# Side-chain replacements in a minibinder against Prp

The target is the ribosomal-processing cysteine protease Prp from Saccharibacillus.

Target sequence: MNSWDEDNPNPFVIRFYYNRKMTLCGFIAQGIIHSAPYGQDIVAAGVSTLVINTVHSLQELTKDKAEAAMTQNYTRCLLLDLQQRNRGSREAAVLLQSFEMGIYSIRNSYGEEHITIEQIQR

Starting minibinder: SSDKEEFVEIILYGIMPNLIRIARKRGDKELLEQLYFVLKTILNDPDLSEEVRDDIRSMIRMVEEEMEQ

Predicted complex (target, then binder):
Amino acid sequence: MNSWDEDNPNPFVIRFYYNRKMTLCGFIAQGIIHSAPYGQDIVAAGVSTLVINTVHSLQELTKDKAEAAMTQNYTRCLLLDLQQRNRGSREAAVLLQSFEMGIYSIRNSYGEEHITIEQIQR
Amino acid sequence: SSDKEEFVEIILYGIMPNLIRIARKRGDKELLEQLYFVLKTILNDPDLSEEVRDDIRSMIRMVEEEMEQ
């Protein structure tokens, strides 16, 4: 297996993580933010903005500790206490649900060829 | 489409100013760079009005100035 066989046909993959109580506790976003093909730029920009805004809103508006890493084509944002112990603020839950709603709204508006969504329970 | 134009306006006027403010307050150059690439990406779209393009350019200049600090 090599990289050319595994070329991503979609610019973004968003993985939503749910704990054992089926509570949304974080996400991993993968995609190329600033090298997307022309004609897909607006969708990429929108997804990237929602990702960036959600991570920073969690930091600014909640006291929850997020395990977060952000690079040009990868973001991980996981609330470990919520994931492992189902303990998190209402503010964080609402922000994550708002992010989920926004991602589905973009996917529904522009089609699945732009955003691949996966739901992971752990 | 007209949905695309509304979408861009939400990004630029609803979200981006707060993210730029946060980046400036923190001196967060990595965040500034991420915002810069988002703005450049939007600017490449051929369907934007010139008014929106001018606003994007203004935001890019602001981000560039902060990255130079």
């Amino acid at each position: 297996m090599n990289s050319w066989d595994e070329d991503n046909p979609n610019p973004f993959v968003i993985r939503f993580y749910y704990n054992r109580k089926m509570t949304l506790c974080g996400f991993i976003a993968q995609g190329i933010i600033h090298s997307a093909p022309y004609g897909q730029d607006i969708v990429a920009a929108g997804v990237s903005t929602l990702v960036i805004n959600t991570v920073h809103s969690l930091q600014e508006l909640t006291k929850d500790k997020a395990e977060a890493a952000m690079t040009q084509n990868y973001t991980r944002c996981l609330l470990l206490d919520l994931q492992q112990r189902n303990r998190g603020s209402r503010e964080a839950a609402v922000l994550l649900q708002s992010f989920e709603m926004g991602i589905y709204s973009i996917r529904n508006s522009y089609g699945e060829e732009h955003i691949t969504i996966e739901q992971i329970q752990r | 489409s007209s949905d695309k134009e509304e979408f861009v306006e939400i990004i630029l006027y609803g979200i981006m100013p707060n993210l730029i403010r946060i980046a400036r307050k923190r001196g967060d150059k990595e965040l500034l760079e991420q915002l810069y690439f988002v703005l450049k990406t939007i600017l490449n779209d051929p369907d934007l009005s010139e008014e929106v393009r001018d606003d994007i350019r203004s935001m890019i200049r602001m981000v560039e100035e902060e990255m130079e600090q």

Nothing here was tested in the lab: the structures and all effects on binding are computed predictions.

## The central faces of the binder helices

Round 1 tries Ile11Asp + Leu35Phe on the starting design, and the predicted effect is strongly negative. Originally, Ile11 in binder helix 1 rests on target Gly46 and Thr49, while Leu35 in helix 2 meets target Ile52. The variant cannot be placed reliably. Burying a charge is a plausible cause, though the larger phenylalanine could also crowd the interface.

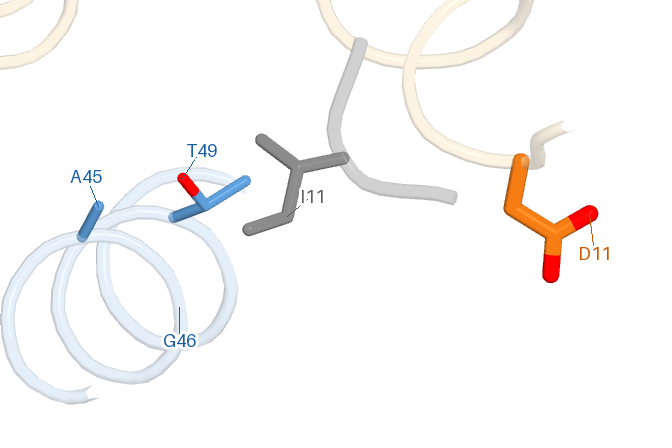
Ile11Asp overlaid on the earlier pose near target Gly46 and Thr49, with the old side chain gray, the new one orange and target residues blue. Only one of the repeated predictions is pictured each time, with dashes for its possible hydrogen bonds; the text follows the consensus of the predictions, so the two can differ.

Round 2, Leu19Met + Gln34Trp, greatly reduces predicted binding. Binder Leu19 normally lies against target Ile52 and Asn53, and binder Gln34 against target Met70. No dependable arrangement emerges for the variant. Perhaps the indole is too bulky, or flexible methionine fits less snugly than leucine.

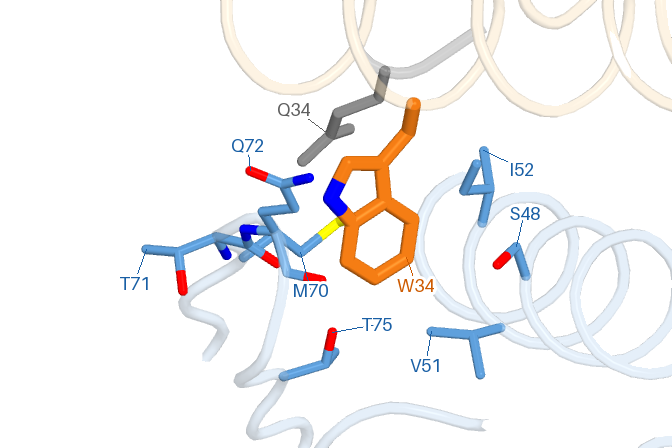
Gln34Trp beside target Ser48, Ile52 and Met70.

In round 3, Val38Ile + Ile42Phe is predicted to stabilize the complex and becomes the current lead. Binder Val38 touches only target Ala45, whereas isoleucine also reaches Ser48 and Thr49. Binder Phe42 keeps its predecessor's partners, target Ile42 and Ala45, and binder Gln34 picks up target Ile52. Together, the larger hydrophobic side chains probably fill the space under helix 2 more completely.

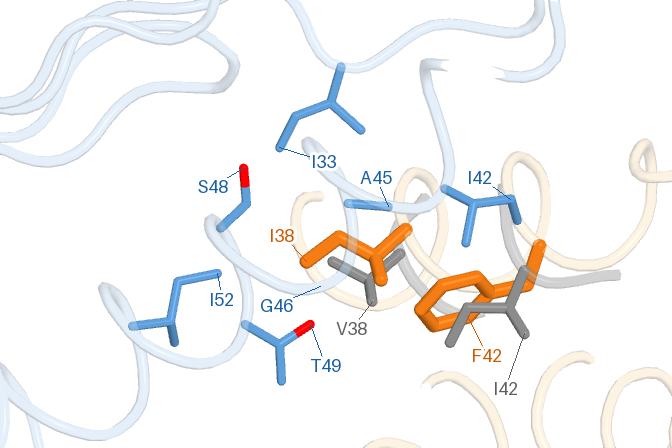
Val38Ile + Ile42Phe with target Ile42, Ala45, Ser48 and Thr49.

## Around target Ile42 and the adjoining loop

Round 4 brings Phe7Leu + Ile15His, and predicted binding is improved, so both are carried forward. In helix 1, Leu7 retains the ring's contacts with target Ile42 and Ile106, gives up Val43 and Gly46, and adds Tyr110. Binder position 15 shifts from target Thr49 and Asn53 to Leu50.

Farther away, binder Lys25 gains a salt bridge to target Glu60 and binder Asn44 a hydrogen bond to the target Gly39 backbone, while some packing is lost, including binder Phe37 on target His34. The benefit may come from the whole binder settling differently.

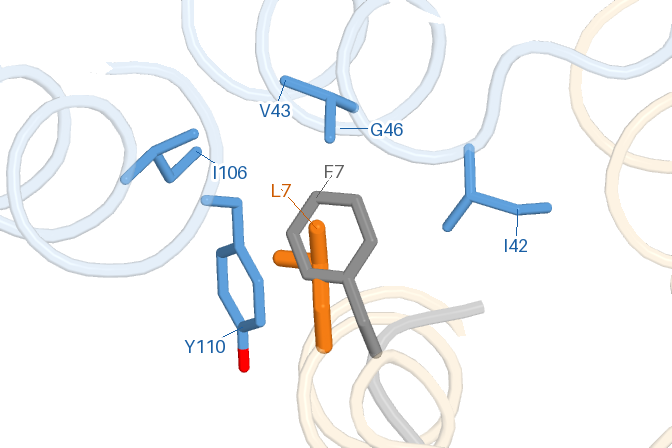
Phe7Leu among target Ile42, Val43, Ile106 and Tyr110.

For Lys4Phe + Thr41Gln in round 5, the predicted effect is negative. Binder Phe4 adds target Tyr38 and Gly39 to the lysine's contacts. However, binder Thr41 nestles against target Gly39, Gln40, Asp41, Ile42 and Ala45, and glutamine keeps only Ala45. Binder Leu7 and Val8 also leave target Ile42. Compact threonine seems to suit this target loop better than a long amide.

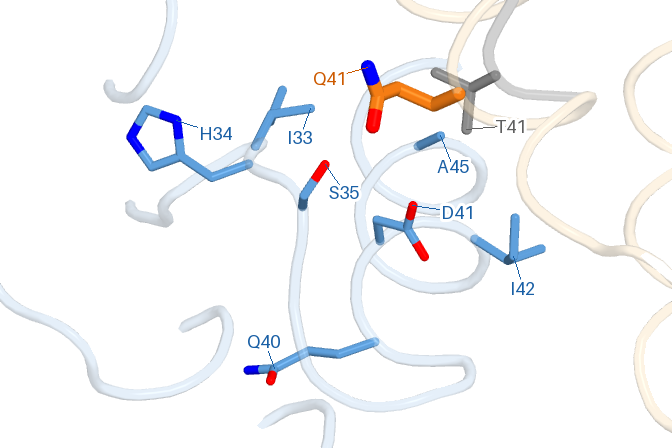
Thr41Gln near target Gln40, Asp41, Ile42 and Ala45.

## Along the target helix, between Ile42 and Glu60

Round 6 pairs Leu19Tyr + Arg26Ser, which is predicted to destabilize the complex severely. In the current lead, binder Arg26 hydrogen-bonds to target His56 and Gln59 and forms a salt bridge with Glu60, while binder Leu19 covers target Ile52 and Asn53. The variant's placement is uncertain. Serine is presumably too short for that polar network, and tyrosine may not fit the leucine's space.

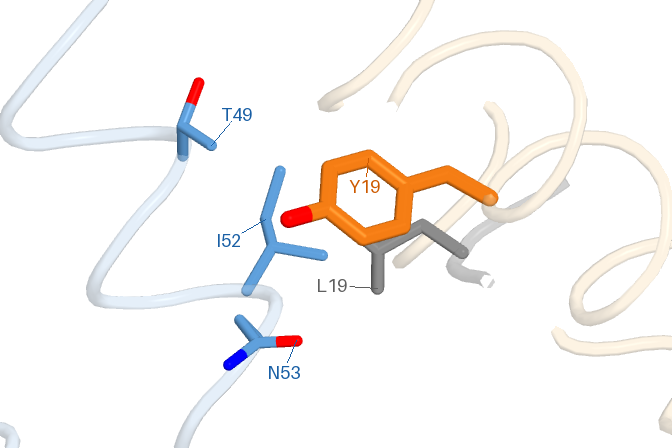
Leu19Tyr facing target Thr49, Ile52 and Asn53.

With Phe42Trp + Asn44Ser in round 7, predicted binding is sharply reduced. The model finds no trustworthy complex, so only the old contacts offer clues. Tryptophan may overfill the site of binder Phe42 on target Ile42 and Ala45, and serine may fall short of the target Gly39 backbone that binder Asn44 reaches.

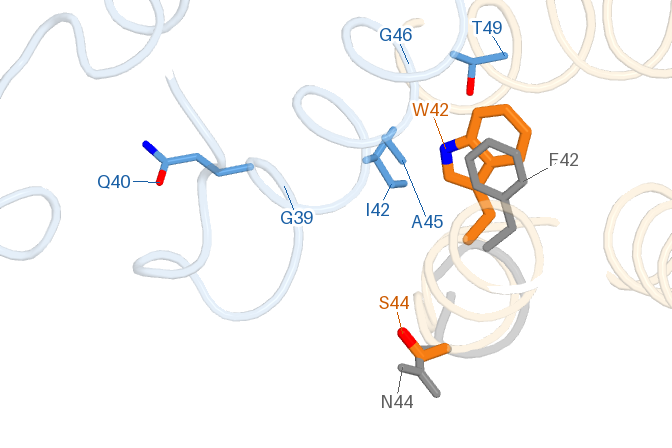
Phe42Trp + Asn44Ser with target Gly39, Ile42 and Ala45.

Round 8 makes Asp3Ala + Arg26Glu, with a strongly negative predicted effect. Binder Ala3 gains packing and a backbone hydrogen bond with target Tyr110, which aspartate only grazes. Binder Glu26, though, loses the arginine's bonds and puts a negative charge beside target Glu60. That loss and repulsion likely outweigh any gain.

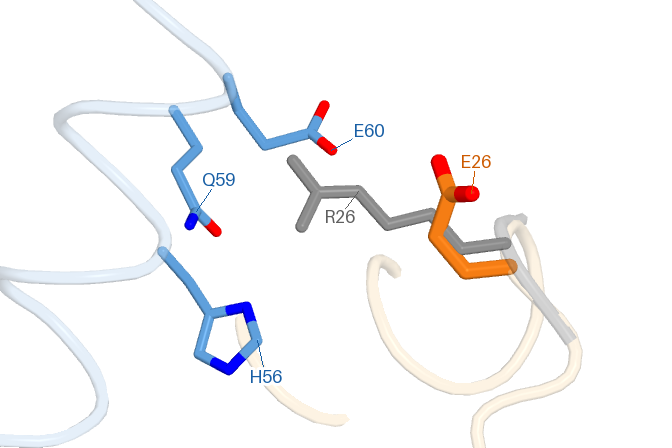
Arg26Glu opposite target His56, Gln59 and Glu60.

In round 9, His15Phe + Phe42Tyr leaves predicted binding much reduced. Binder position 15 still touches target Leu50, and binder Tyr42 keeps target Ile42 and Ala45 while adding a hydrogen bond to the Gly46 backbone. The contacts do not explain the drop, although burying a hydroxyl can cost more than its hydrogen bond repays.

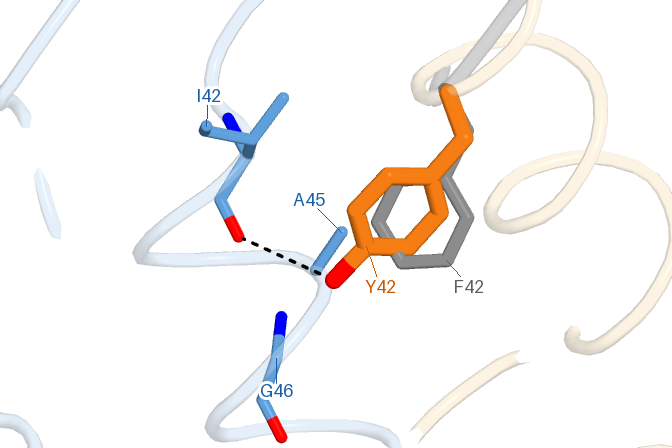
Phe42Tyr over target Ile42, Ala45 and Gly46.

## The rim and the neighbouring core

Round 10 introduces Asp3Pro + Asp45Glu. The predicted effect is positive, making this the current lead. Binder Pro3 forms a backbone hydrogen bond to target Tyr110, and Glu45, in the loop after helix 2, leans on target Ile42; the aspartates hardly reach those partners. Binder Leu7 also gains target Val43. Proline often suits a helix's first turn and glutamate has extra reach, so either could contribute.

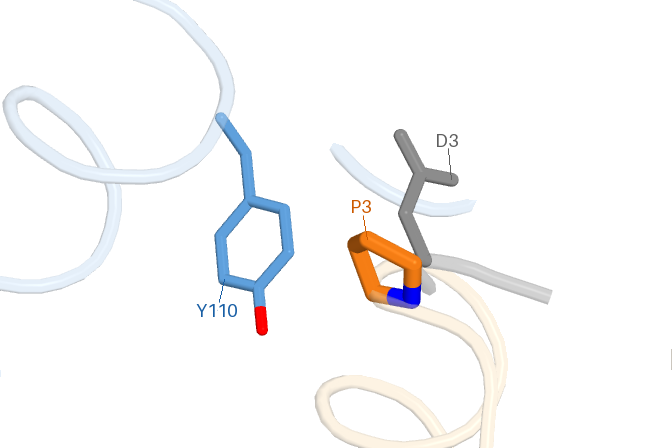
Asp3Pro next to target Tyr110.

Ile11Leu + Leu31Ile, in round 11, is predicted to destabilize the complex greatly. Binder position 11 keeps target Gly46 and Thr49 but loses Leu50, while binder position 31 stays on target His56. Neighbours shift too, with binder Ile38 moving from target Thr49 to Ser48. Both replacements merely relocate a branch, which suggests that shape matters as well as hydrophobicity.

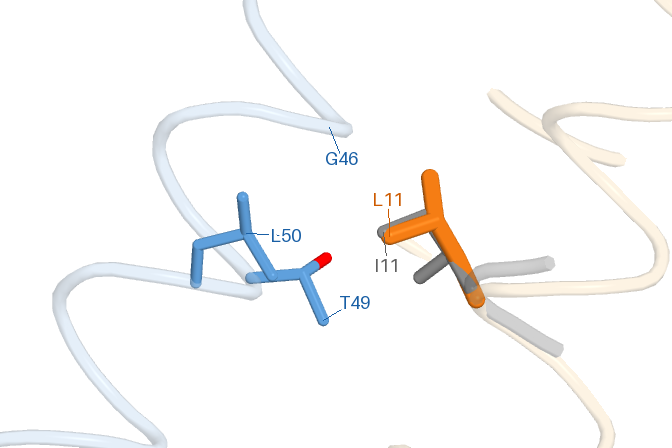
Ile11Leu against target Gly46, Thr49 and Leu50.

Round 12 tests Asn18Gln + Glu45Asp, and predicted binding is reduced. Asn18 in binder helix 1 hydrogen-bonds to target Asn53 and Ser57, whereas the longer glutamine finds no lasting partner. Binder Asp45 still touches target Ile42. The missing hydrogen bonds look like the main cost, but the shorter acid may share the blame.

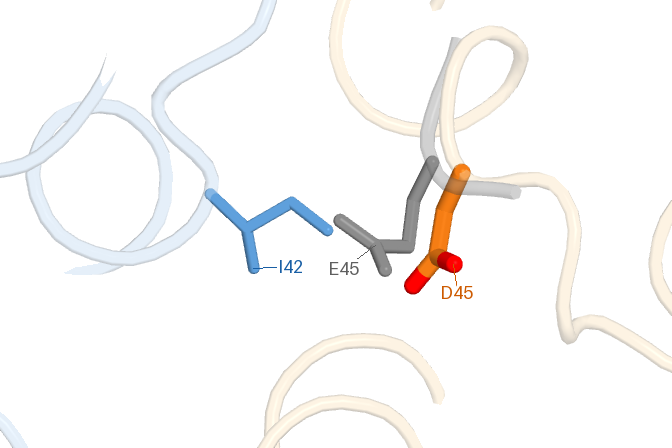
Glu45Asp alongside target Ile42.

## The flanks at target Ile52 and Tyr110

For round 13, Gln34Met + Phe37Gln, the predicted effect is large and negative. Binder Met34 keeps target Ile52 and adds Met70. One turn along helix 2, Gln37 meets target His34 in place of Tyr38 and Gly39, and binder Thr41 loses target Asp41. Removing the ring may loosen the hold on that target loop.

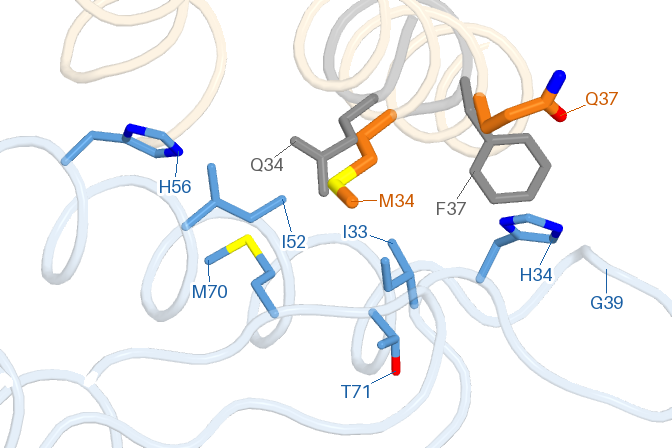
Gln34Met + Phe37Gln with target His34, Gly39, Ile52 and Met70.

Round 14, Pro3Asp + Gln34Ala, is predicted to destabilize the complex. Binder position 3 keeps its backbone hydrogen bond to target Tyr110, so that bond does not require proline. Binder Ala34 only brushes target Ile52, where glutamine makes fuller contact. Thinner packing, a less rigid helix start, or both could be responsible.

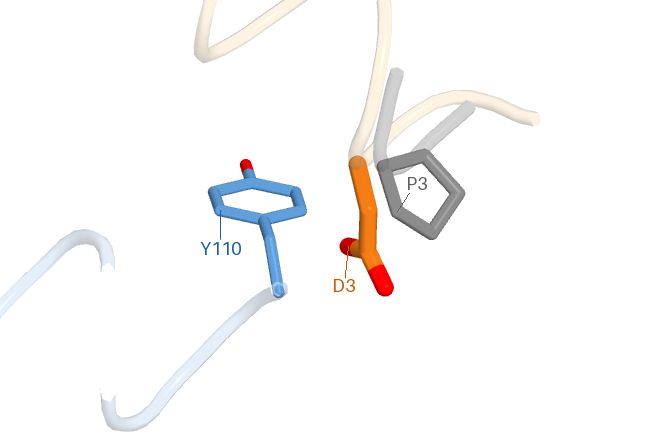
Pro3Asp near target Tyr110.

In round 15, Leu7Phe + Gln34Phe reduces predicted binding by a wide margin. Binder Phe7 trades target Val43 for Gly46, and binder Phe34 adds target His34 and Ser48 to Ile52. Meanwhile, binder Lys4 leaves target Ile42 and binder Leu31 leaves target His56. The rings may nudge the binder out of position despite their local contacts.

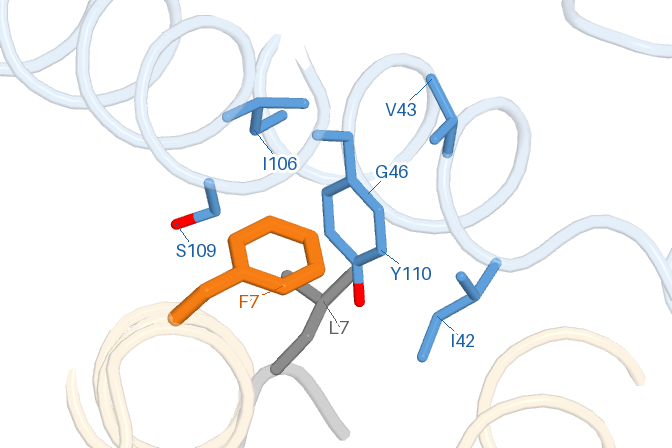
Leu7Phe amid target Ile42, Val43, Gly46, Ile106 and Tyr110.

## The periphery of the interface

Round 16 applies Met16Ile + Asp47Glu, and predicted binding is improved, so both are kept. Old and new side chains at binder position 16 only skim target Thr49, and neither acid at binder loop position 47 contacts the target consistently. The contacts leave this gain unexplained; an effect on the binder's own fold is possible.

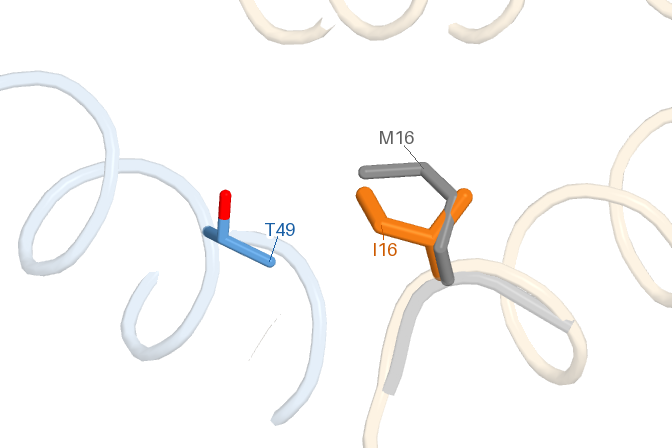
Met16Ile beside target Thr49.

## The whole interface

The best design carries Asp3Pro + Phe7Leu + Ile15His + Met16Ile + Val38Ile + Ile42Phe + Asp45Glu + Asp47Glu. Its predicted binding is greatly improved over the start, and its interface is modelled with confidence.

Final sequence: SSPKEELVEIILYGHIPNLIRIARKRGDKELLEQLYFILKTFLNEPELSEEVRDDIRSMIRMVEEEMEQ

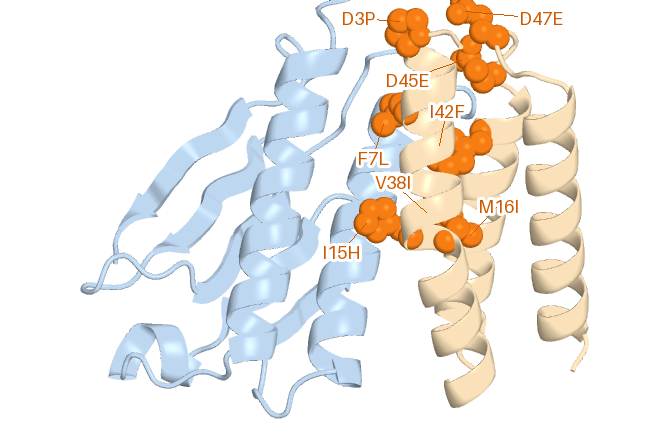
The final complex, with the target pale blue, the binder pale orange and side chains that differ from the start as orange spheres.

The predictions favor a closely fitted hydrophobic core, although paired replacements make each single-position preference an inference. On the binder, that means Leu7 between target Ile42 and Tyr110, branched Ile11 over target Gly46, Thr49 and Leu50, and Leu19 on target Ile52, with binder His15 alongside. Helix 2 supplies Ile38 on target Thr49 and Phe42 on target Ile42 and Ala45.

At the target's Tyr38 to Asp41 loop, they favor the binder's aromatic Phe37, compact Thr41 and hydrogen-bonding Asn44, with Pro3 and Glu45 on the rim. The target's polar stretch from Asn53 to Glu60 suits a short amide at binder position 18 and long, positive side chains at 25 and 26.

The predictions argue against acids at binder positions 11 and 26, large rings at 19 and 34, and anything bigger than phenylalanine at 42. Extra contacts at one position are a poor bargain when they displace the packing elsewhere.